User: The target is a cupin domain-containing protein from Alphaproteobacteria.

Target sequence: MAKVIRVSDKSDIQEAPGLDAVAELGIEYGVLAEMPARGLSFAKGRVPSGGTVPMHAGPGDYALFVTAGSGFLTLYNAEGAETDRLRYAPGDLILFPPNSQHGWINDAETDFEWFGVDIAAG

Starting minibinder: RKYYLRVTVENKSTKRNNFLVKIKPPSGKAADLQNFLTVAAGATDTFDVELPKSFIESGTVTVEADAKNKSQITEVDLSNPDKLPVGFYKRD

Predicted structure:
Amino acid sequence: MAKVIRVSDKSDIQEAPGLDAVAELGIEYGVLAEMPARGLSFAKGRVPSGGTVPMHAGPGDYALFVTAGSGFLTLYNAEGAETDRLRYAPGDLILFPPNSQHGWINDAETDFEWFGVDIAAG
Amino acid sequence: RKYYLRVTVENKSTKRNNFLVKIKPPSGKAADLQNFLTVAAGATDTFDVELPKSFIESGTVTVEADAKNKSQITEVDLSNPDKLPVGFYKRD
Repeated sequence: MAKVIRVSDKSDIQEAPGLDAVAELGIEYGVLAEMPARGLSFAKGRVPSGGTVPMHAGPGDYALFVTAGSGFLTLYNAEGAETDRLRYAPGDLILFPPNSQHGWINDAETDFEWFGVDIAAG
Repeated sequence: RKYYLRVTVENKSTKRNNFLVKIKPPSGKAADLQNFLTVAAGATDTFDVELPKSFIESGTVTVEADAKNKSQITEVDLSNPDKLPVGFYKRD
């Protein structure tokens, strides 16, 4: 049966199981739904206003759709030095290959929020 | 020639947990490599991290896996480049 999940609604965040803070990254993150037979999970993430997120990566392919907020995606070379800053805004789609080292700068007065699809490596 | 450290994370708890896996070179000459992932209750996830040449040349790295209210630290010897270990980490 079809299911409606309201990603942008703050009430849906309260009903989603465990938006857990990842304190060392400065991210709040929670899985909204899964299709485990296809290696997919669907998640919501947030970086509070004024937050920064240090260099990190995920092990799978990740598709990130910006649902709120504008700021910067920081990119890094293999040695861990920042090489680029790319602006993101609501409606942008950002694609991360496995092990893409990146970070975030939310220098805005509002939260940065996204919807993400994690695609298992194999 | 590229080198990879293979990391395995096991979530032995009854809840999905967020994990931050850090690969730290000694003496702070390079930034830590950090991998964020979520692992379902009772599940295992395995992934490869490409190690920069500077990590190999340091001879040792520390692998730290952080989850809610728990950290685990393992030192990995890289001094023999022809016999690099497959990194392995379990959360109890």

Advisor: All structures and binding changes discussed here are computed predictions, not experimental observations.

User: What does valine in place of the binder's Leu20 do?

Advisor: Predicted affinity increases, and this mutant becomes the reference, the design on which further mutations are built. On strand 2, leucine rests against the target's Leu25, whereas valine meets both Leu25 and Glu24. Binder Lys22 and Asp66 also settle against Glu24, although Lys22 loses its salt bridge to it. The shorter hydrophobic side chain may let the surfaces fit more closely.

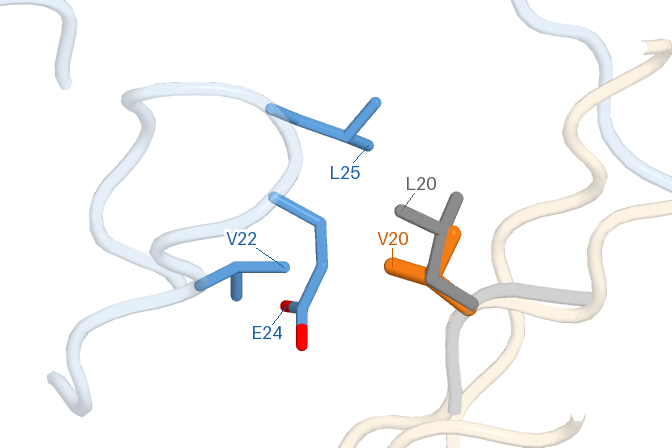
Valine (orange) in place of the binder's Leu20 (gray), with target Val22, Glu24 and Leu25 in blue. Throughout, dashed lines are the polar contacts of just the one model drawn; the text goes by what most predictions agree on, which may be fewer bonds.

User: And lysine in place of that Val20?

Advisor: This is expected to reduce affinity sharply, so valine stays. No reliable bound arrangement emerges, leaving no new contacts to examine. A long, charged side chain plausibly fits poorly against target Leu25, even with the acidic Glu24 next door.

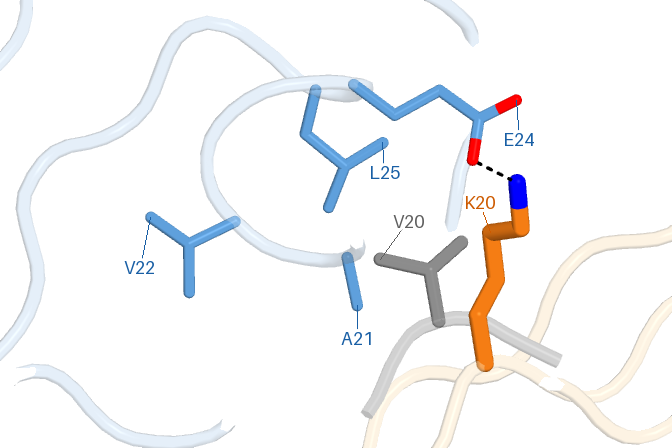
Lysine in place of Val20, with target Ala21, Val22, Glu24 and Leu25.

User: What about proline in place of Asn18, together with tyrosine in place of Gln34?

Advisor: The modelled interaction gets stronger, and both mutations enter the reference. On strand 2, proline keeps the contact with target Val22 but gives up asparagine's hydrogen bond to the backbone of target Tyr29. On strand 3, tyrosine loses glutamine's hydrogen bond to the backbone of target Met55, keeps the His56 contact and the backbone pairing with Ala57, and reaches Glu24, Leu25 and Pro54. Binder Arg16 also gains packing against target Glu34 and Ser41. Broader packing may outweigh the lost hydrogen bonds, but neither mutation can be credited alone.

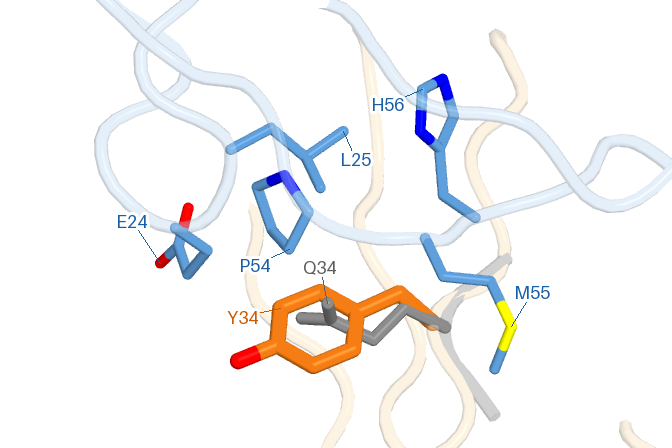
Tyrosine in place of Gln34, with target Glu24, Leu25, Pro54, Met55 and His56.

User: How do lysine in place of Arg16 and threonine in place of Val20 fare?

Advisor: They bring a large predicted loss and are dropped. In its loop, lysine retains arginine's contact with target Val31 and salt bridge to Glu34, but not the Ser41 contact. Threonine, shaped like valine but polar, only grazes target Val22, Glu24 and Leu25, and binder Lys22 stops packing against Glu24. New hydrogen bonds from binder Asp48 and Glu50 to target Asn99 apparently cannot make up for the looser fit.

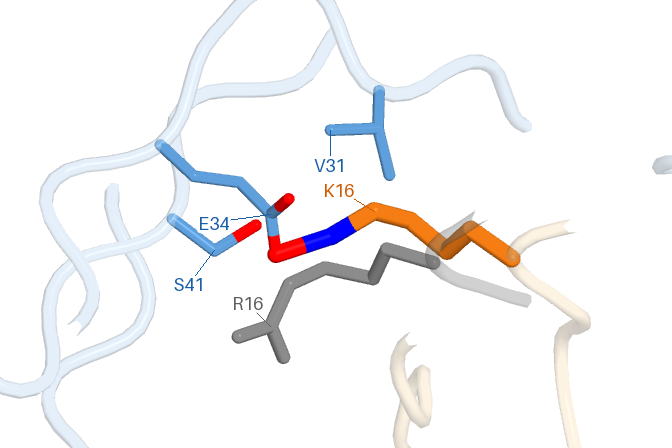
Lysine in place of Arg16, with target Val31, Glu34 and Ser41.

User: Suppose the binder has arginine in place of Ala40 and methionine in place of Phe47.

Advisor: That pair is predicted to impair binding, so the reference stands. Loop position 40 stays peripheral, with arginine brushing target Pro36 as well as Glu34. On strand 4, methionine lies against target Pro59 just as phenylalanine does. Aromatic rings often pair well with proline, which could matter here, but the contacts do not identify the cause.

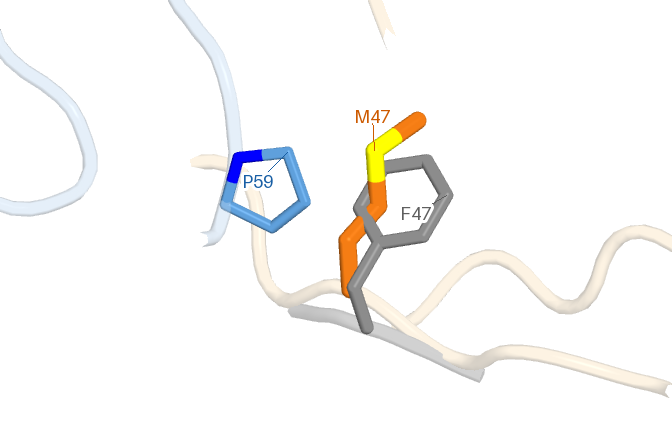
Methionine in place of Phe47, with target Pro59.

User: What happens with histidine in place of Arg16 and threonine in place of Leu37?

Advisor: Predicted affinity decreases, and neither is kept. Histidine trades the salt bridge to target Glu34 for a hydrogen bond and no longer reaches Ser41. Threonine, on strand 3, still meets target Pro59 but has less nonpolar surface to offer. Either change could be costly. Elsewhere, the binder gains contacts with target Gly58 and Asn99, while its Lys22 loses packing against target Glu24.

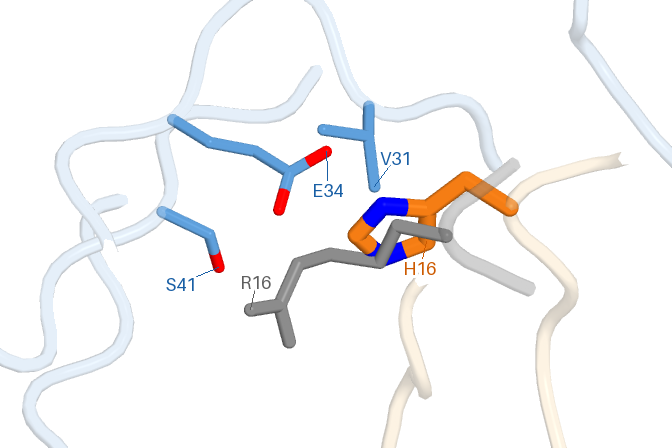
Histidine in place of Arg16, with target Val31, Glu34 and Ser41.

User: And aspartate in place of both Asn17 and Leu37?

Advisor: The modelled interaction gets weaker, leaving the reference as it is. Binder Asn17, on strand 2, has no lasting target contact, but aspartate there lies near target Asp20. Aspartate at position 37 keeps leucine's contact with target Pro59 while placing its charge near Asp118. Repulsion at either site is a reasonable explanation.

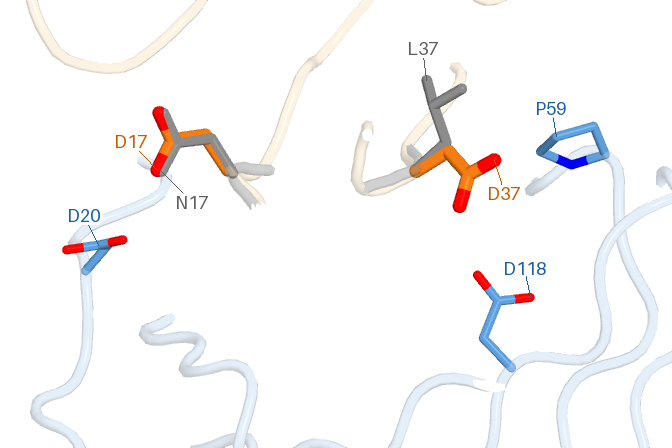
Aspartate in place of both Leu37 and Asn17, with target Asp20, Pro59 and Asp118.

User: What if histidine in place of Arg16 comes with tyrosine in place of Phe36?

Advisor: Predicted affinity decreases steeply, and the mutant is set aside. Its placement on the target is too uncertain to read. In the reference, Phe36 on strand 3 nestles among target Val22, Leu25 and Tyr29 and pairs its backbone with Ala57. An added hydroxyl may be unwelcome in that hydrophobic patch, though Arg16 and its salt bridge are removed at the same time.

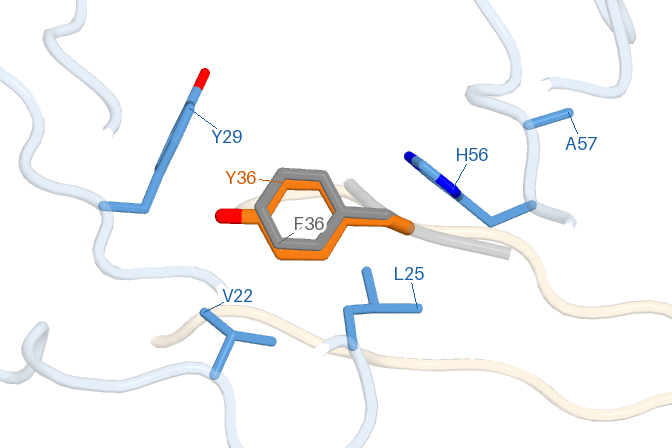
Tyrosine in place of Phe36, with target Val22, Leu25, Tyr29, His56 and Ala57.

User: How about arginine in place of Lys15?

Advisor: Predicted affinity is essentially unchanged, and the reference keeps lysine. This loop residue only skims target Pro17, and arginine finds no consistent partner, suggesting that the position contributes little.

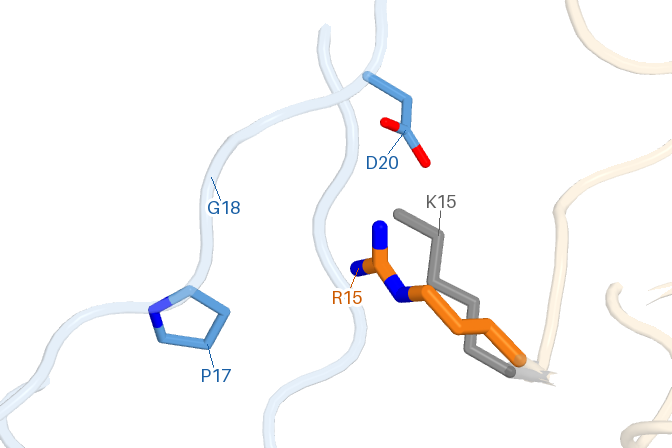
Arginine in place of Lys15, with target Pro17, Gly18 and Asp20.

User: What comes of arginine in place of Glu64 and isoleucine in place of Ala65?

Advisor: Together they are expected to enhance affinity, and this becomes the reference. Neither original residue on strand 5 holds a steady target contact. Arg64 now forms a salt bridge with target Glu24, while binder Lys22 stops packing there and Ile65 makes no lasting contact. The charge reversal is the likelier cause, although an indirect effect of isoleucine, which favors strands, cannot be excluded.

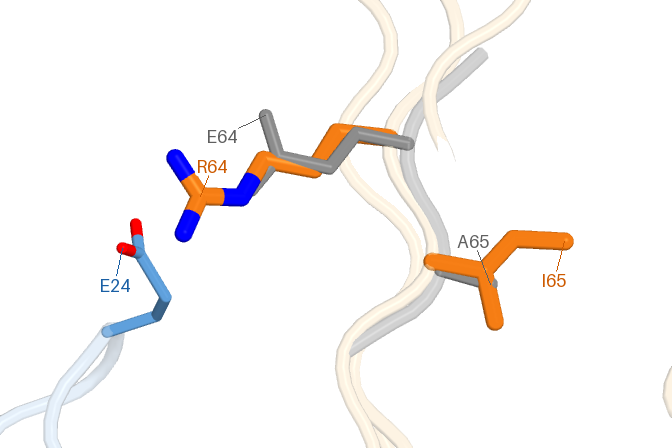
Arginine in place of Glu64 and isoleucine in place of Ala65, with target Glu24.

User: What does alanine in place of Leu33 do?

Advisor: It gives a predicted loss, so leucine remains. Leu33, on strand 3, lightly touches target Met55 and Gln101, and alanine reaches neither, though binder Glu50 gains a contact with target Asn99. Those light touches may matter, or leucine may help support the binder's own strand.

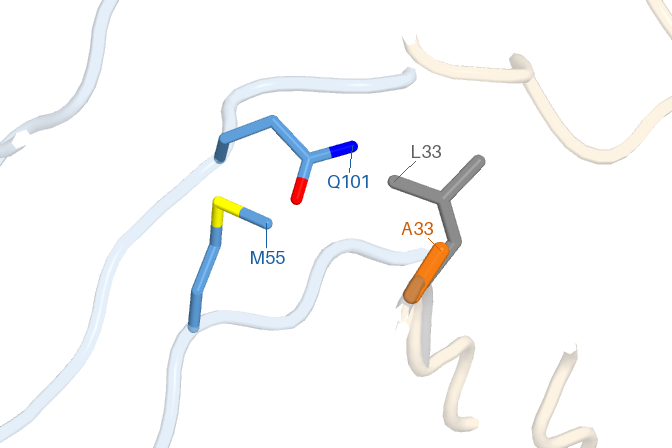
Alanine in place of Leu33, with target Met55 and Gln101.

User: And asparagine in place of Tyr34, with isoleucine in place of Ala40?

Advisor: The modelled interaction is about as strong as before, and neither is adopted. Asparagine loses tyrosine's contact with target Pro54 but keeps Leu25, His56 and the Ala57 backbone pairing, and adds a hydrogen bond to the Met55 backbone. Isoleucine merely brushes target Glu34 and Pro36. Position 34 may be able to exchange packing for a hydrogen bond, though the second mutation clouds that reading.

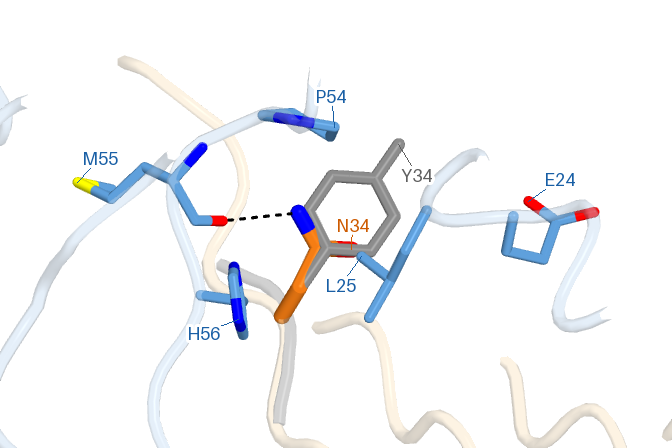
Asparagine in place of Tyr34, with target Glu24, Leu25, Pro54, Met55 and His56.

User: How does a mutant with isoleucine in place of Arg16 and serine in place of Leu33 compare?

Advisor: These mutations are expected to reduce affinity and are not carried forward. Isoleucine still lies against target Val31 and Glu34 but cannot form the salt bridge and misses Ser41. Serine loses the faint contacts with target Met55 and Gln101. Both changes could contribute, despite new hydrogen bonds from binder Thr38 to target Ser41 and Asp118.

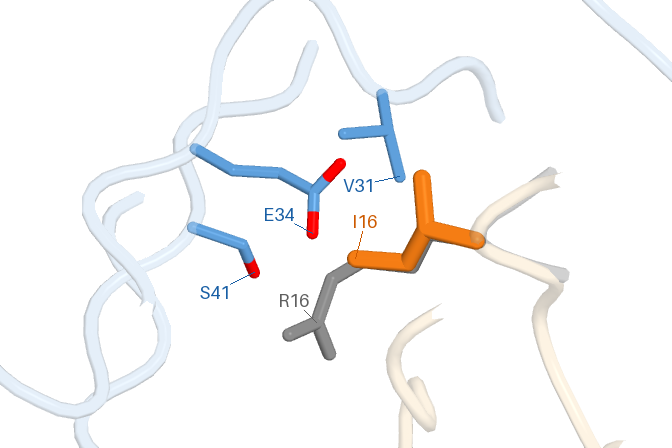
Isoleucine in place of Arg16, with target Val31, Glu34 and Ser41.

User: What about glutamine in place of Leu37?

Advisor: It is predicted to impair binding severely, so the reference retains leucine. Both side chains sit against target Pro59, and the contacts do not explain the drop. A preference for nonpolar surface here would also fit the threonine and aspartate mutants, although each of those has a second mutation and a smaller predicted loss.

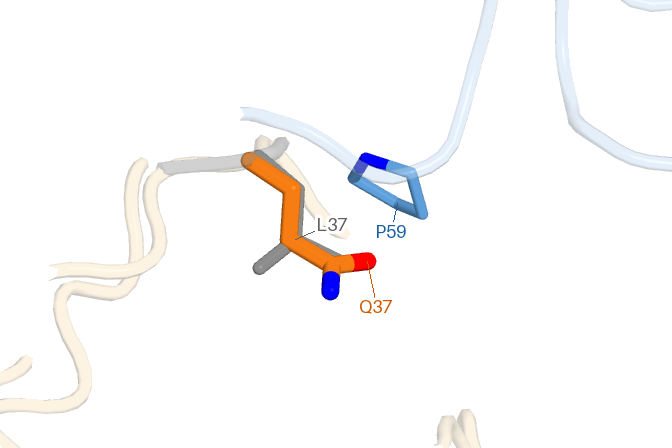
Glutamine in place of Leu37, with target Pro59.

User: What follows from threonine in place of Asn35 and valine in place of Asp66?

Advisor: There is a predicted gain, and the reference takes on both. On strand 5, Asp66 presses a negative charge against target Glu24, and valine keeps that contact without the charge. Position 35, on strand 3, stays marginal, its light contacts shifting from target Ala57 and Gly58 to Ala57 and Pro59. Relief of repulsion is a plausible reason, but both new residues also suit strands, and their effects are not separated.

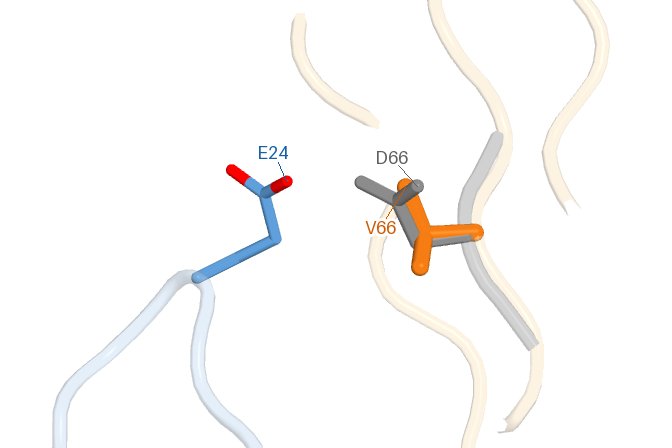
Valine in place of Asp66, with target Glu24.

User: And glutamine in place of Leu33, plus glutamate in place of Lys53?

Advisor: The modelled interaction weakens, and both are discarded. Glutamine grazes target Met55 and Gln101 much as leucine does. On helix 1, glutamate loses lysine's slight contact with target Glu79. The cost could come from added polarity at position 33 or from losing a weak attraction at position 53.

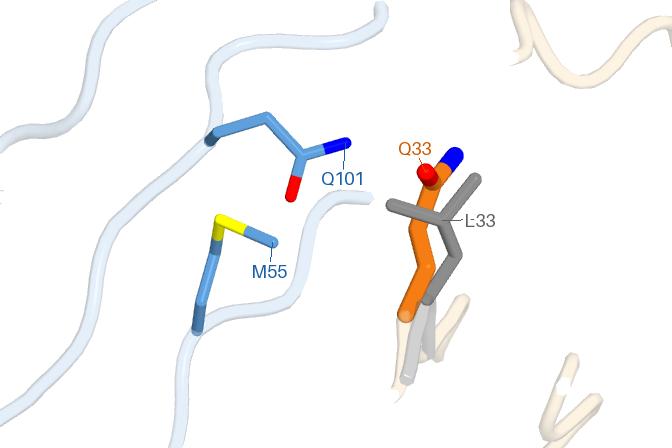
Glutamine in place of Leu33, with target Met55 and Gln101.

User: What is the effect of threonine in place of Asp82?

Advisor: Predicted affinity stays about level, so the reference is unchanged. Neither residue in this loop has a persistent target contact. The reference's salt bridge from binder Lys22 to target Glu24 is absent in the mutant, with no evident cost.

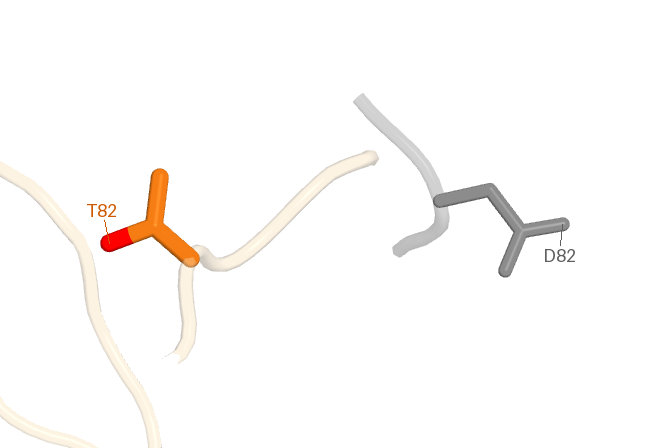
Threonine in place of Asp82, with the old binder laid onto the new pose and no target residue near enough to draw.

User: How about valine in place of Leu33?

Advisor: There is no clear predicted gain or loss, and leucine is kept. Valine preserves the light contacts with target Met55 and Gln101, while binder Lys22 again loses its salt bridge. Alongside the alanine, serine and glutamine mutants, this suggests that position 33 prefers a hydrophobic side chain larger than alanine.

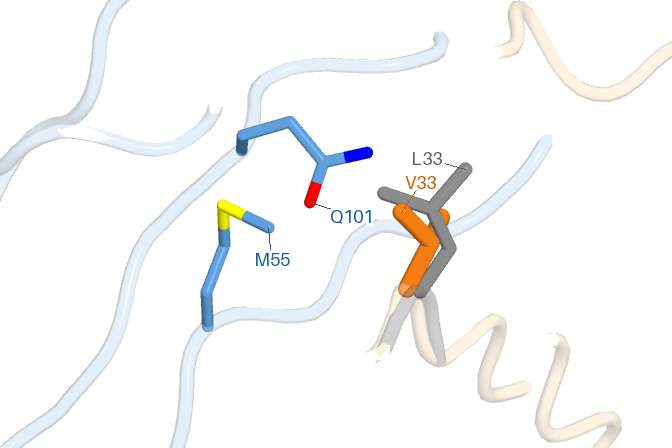
Valine in place of Leu33, with target Met55 and Gln101.

User: What about asparagine in place of Asp32 with lysine in place of Thr74?

Advisor: Modelled binding is much the same, and neither enters the reference. Loop position 32 just reaches target Met55 with either side chain, and position 74, on strand 6, makes no stable contact. Binder Tyr34 loses its packing against target Glu24, apparently without much consequence.

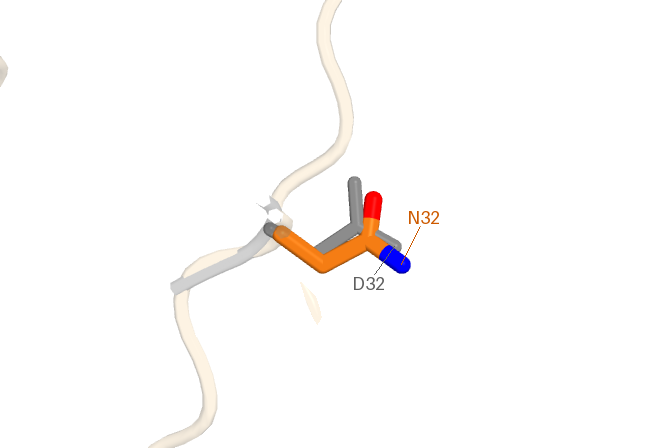
Asparagine in place of Asp32, with no target residue near enough to draw.

User: Which design comes out best overall?

Advisor: The current reference, whose predicted binding is far stronger than that of the starting design. It carries Pro18, Val20, Tyr34, Thr35, Arg64, Ile65 and Val66, and its interface is modelled with confidence.

Final sequence: RKYYLRVTVENKSTKRNPFVVKIKPPSGKAADLYTFLTVAAGATDTFDVELPKSFIESGTVTVRIVAKNKSQITEVDLSNPDKLPVGFYKRD

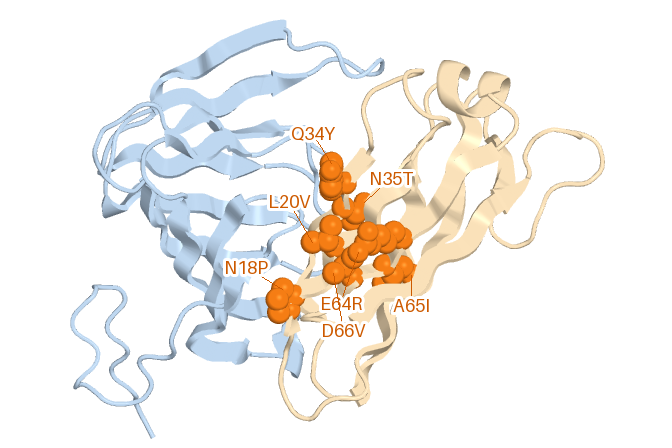
The whole final complex, with the target pale blue, the binder pale orange and side chains that differ from the start as orange spheres.

User: So what does this target want from a binder?

Advisor: The predictions favor a strand whose positions 34 and 36 pair with the backbone of target Ala57, surrounded by hydrophobic packing. Binder Phe36 covers target Val22, Leu25 and Tyr29, flanked by binder Pro18, Thr38 and a compact, nonpolar Val20. Binder Leu37 and Phe47 sit against target Pro59. Position 34 seems more flexible, accepting tyrosine or, in one double mutant, asparagine, while position 33 does well with leucine or valine.

Around that core, the predictions favor complementing the target's acidic residues. Binder Arg16 pairs with target Glu34, and every mutant replacing it fares worse, though always with a second mutation. Target Glu24 is met by binder Arg64, an uncharged Val66 and Lys22, whose salt bridge appears dispensable.

They argue against polar or charged side chains at binder positions 20 and 37 and against alanine at 33. Less certainly, because the evidence comes from paired mutations, they also disfavor tyrosine at 36 and acidic groups near target Asp20, Glu24 or Asp118.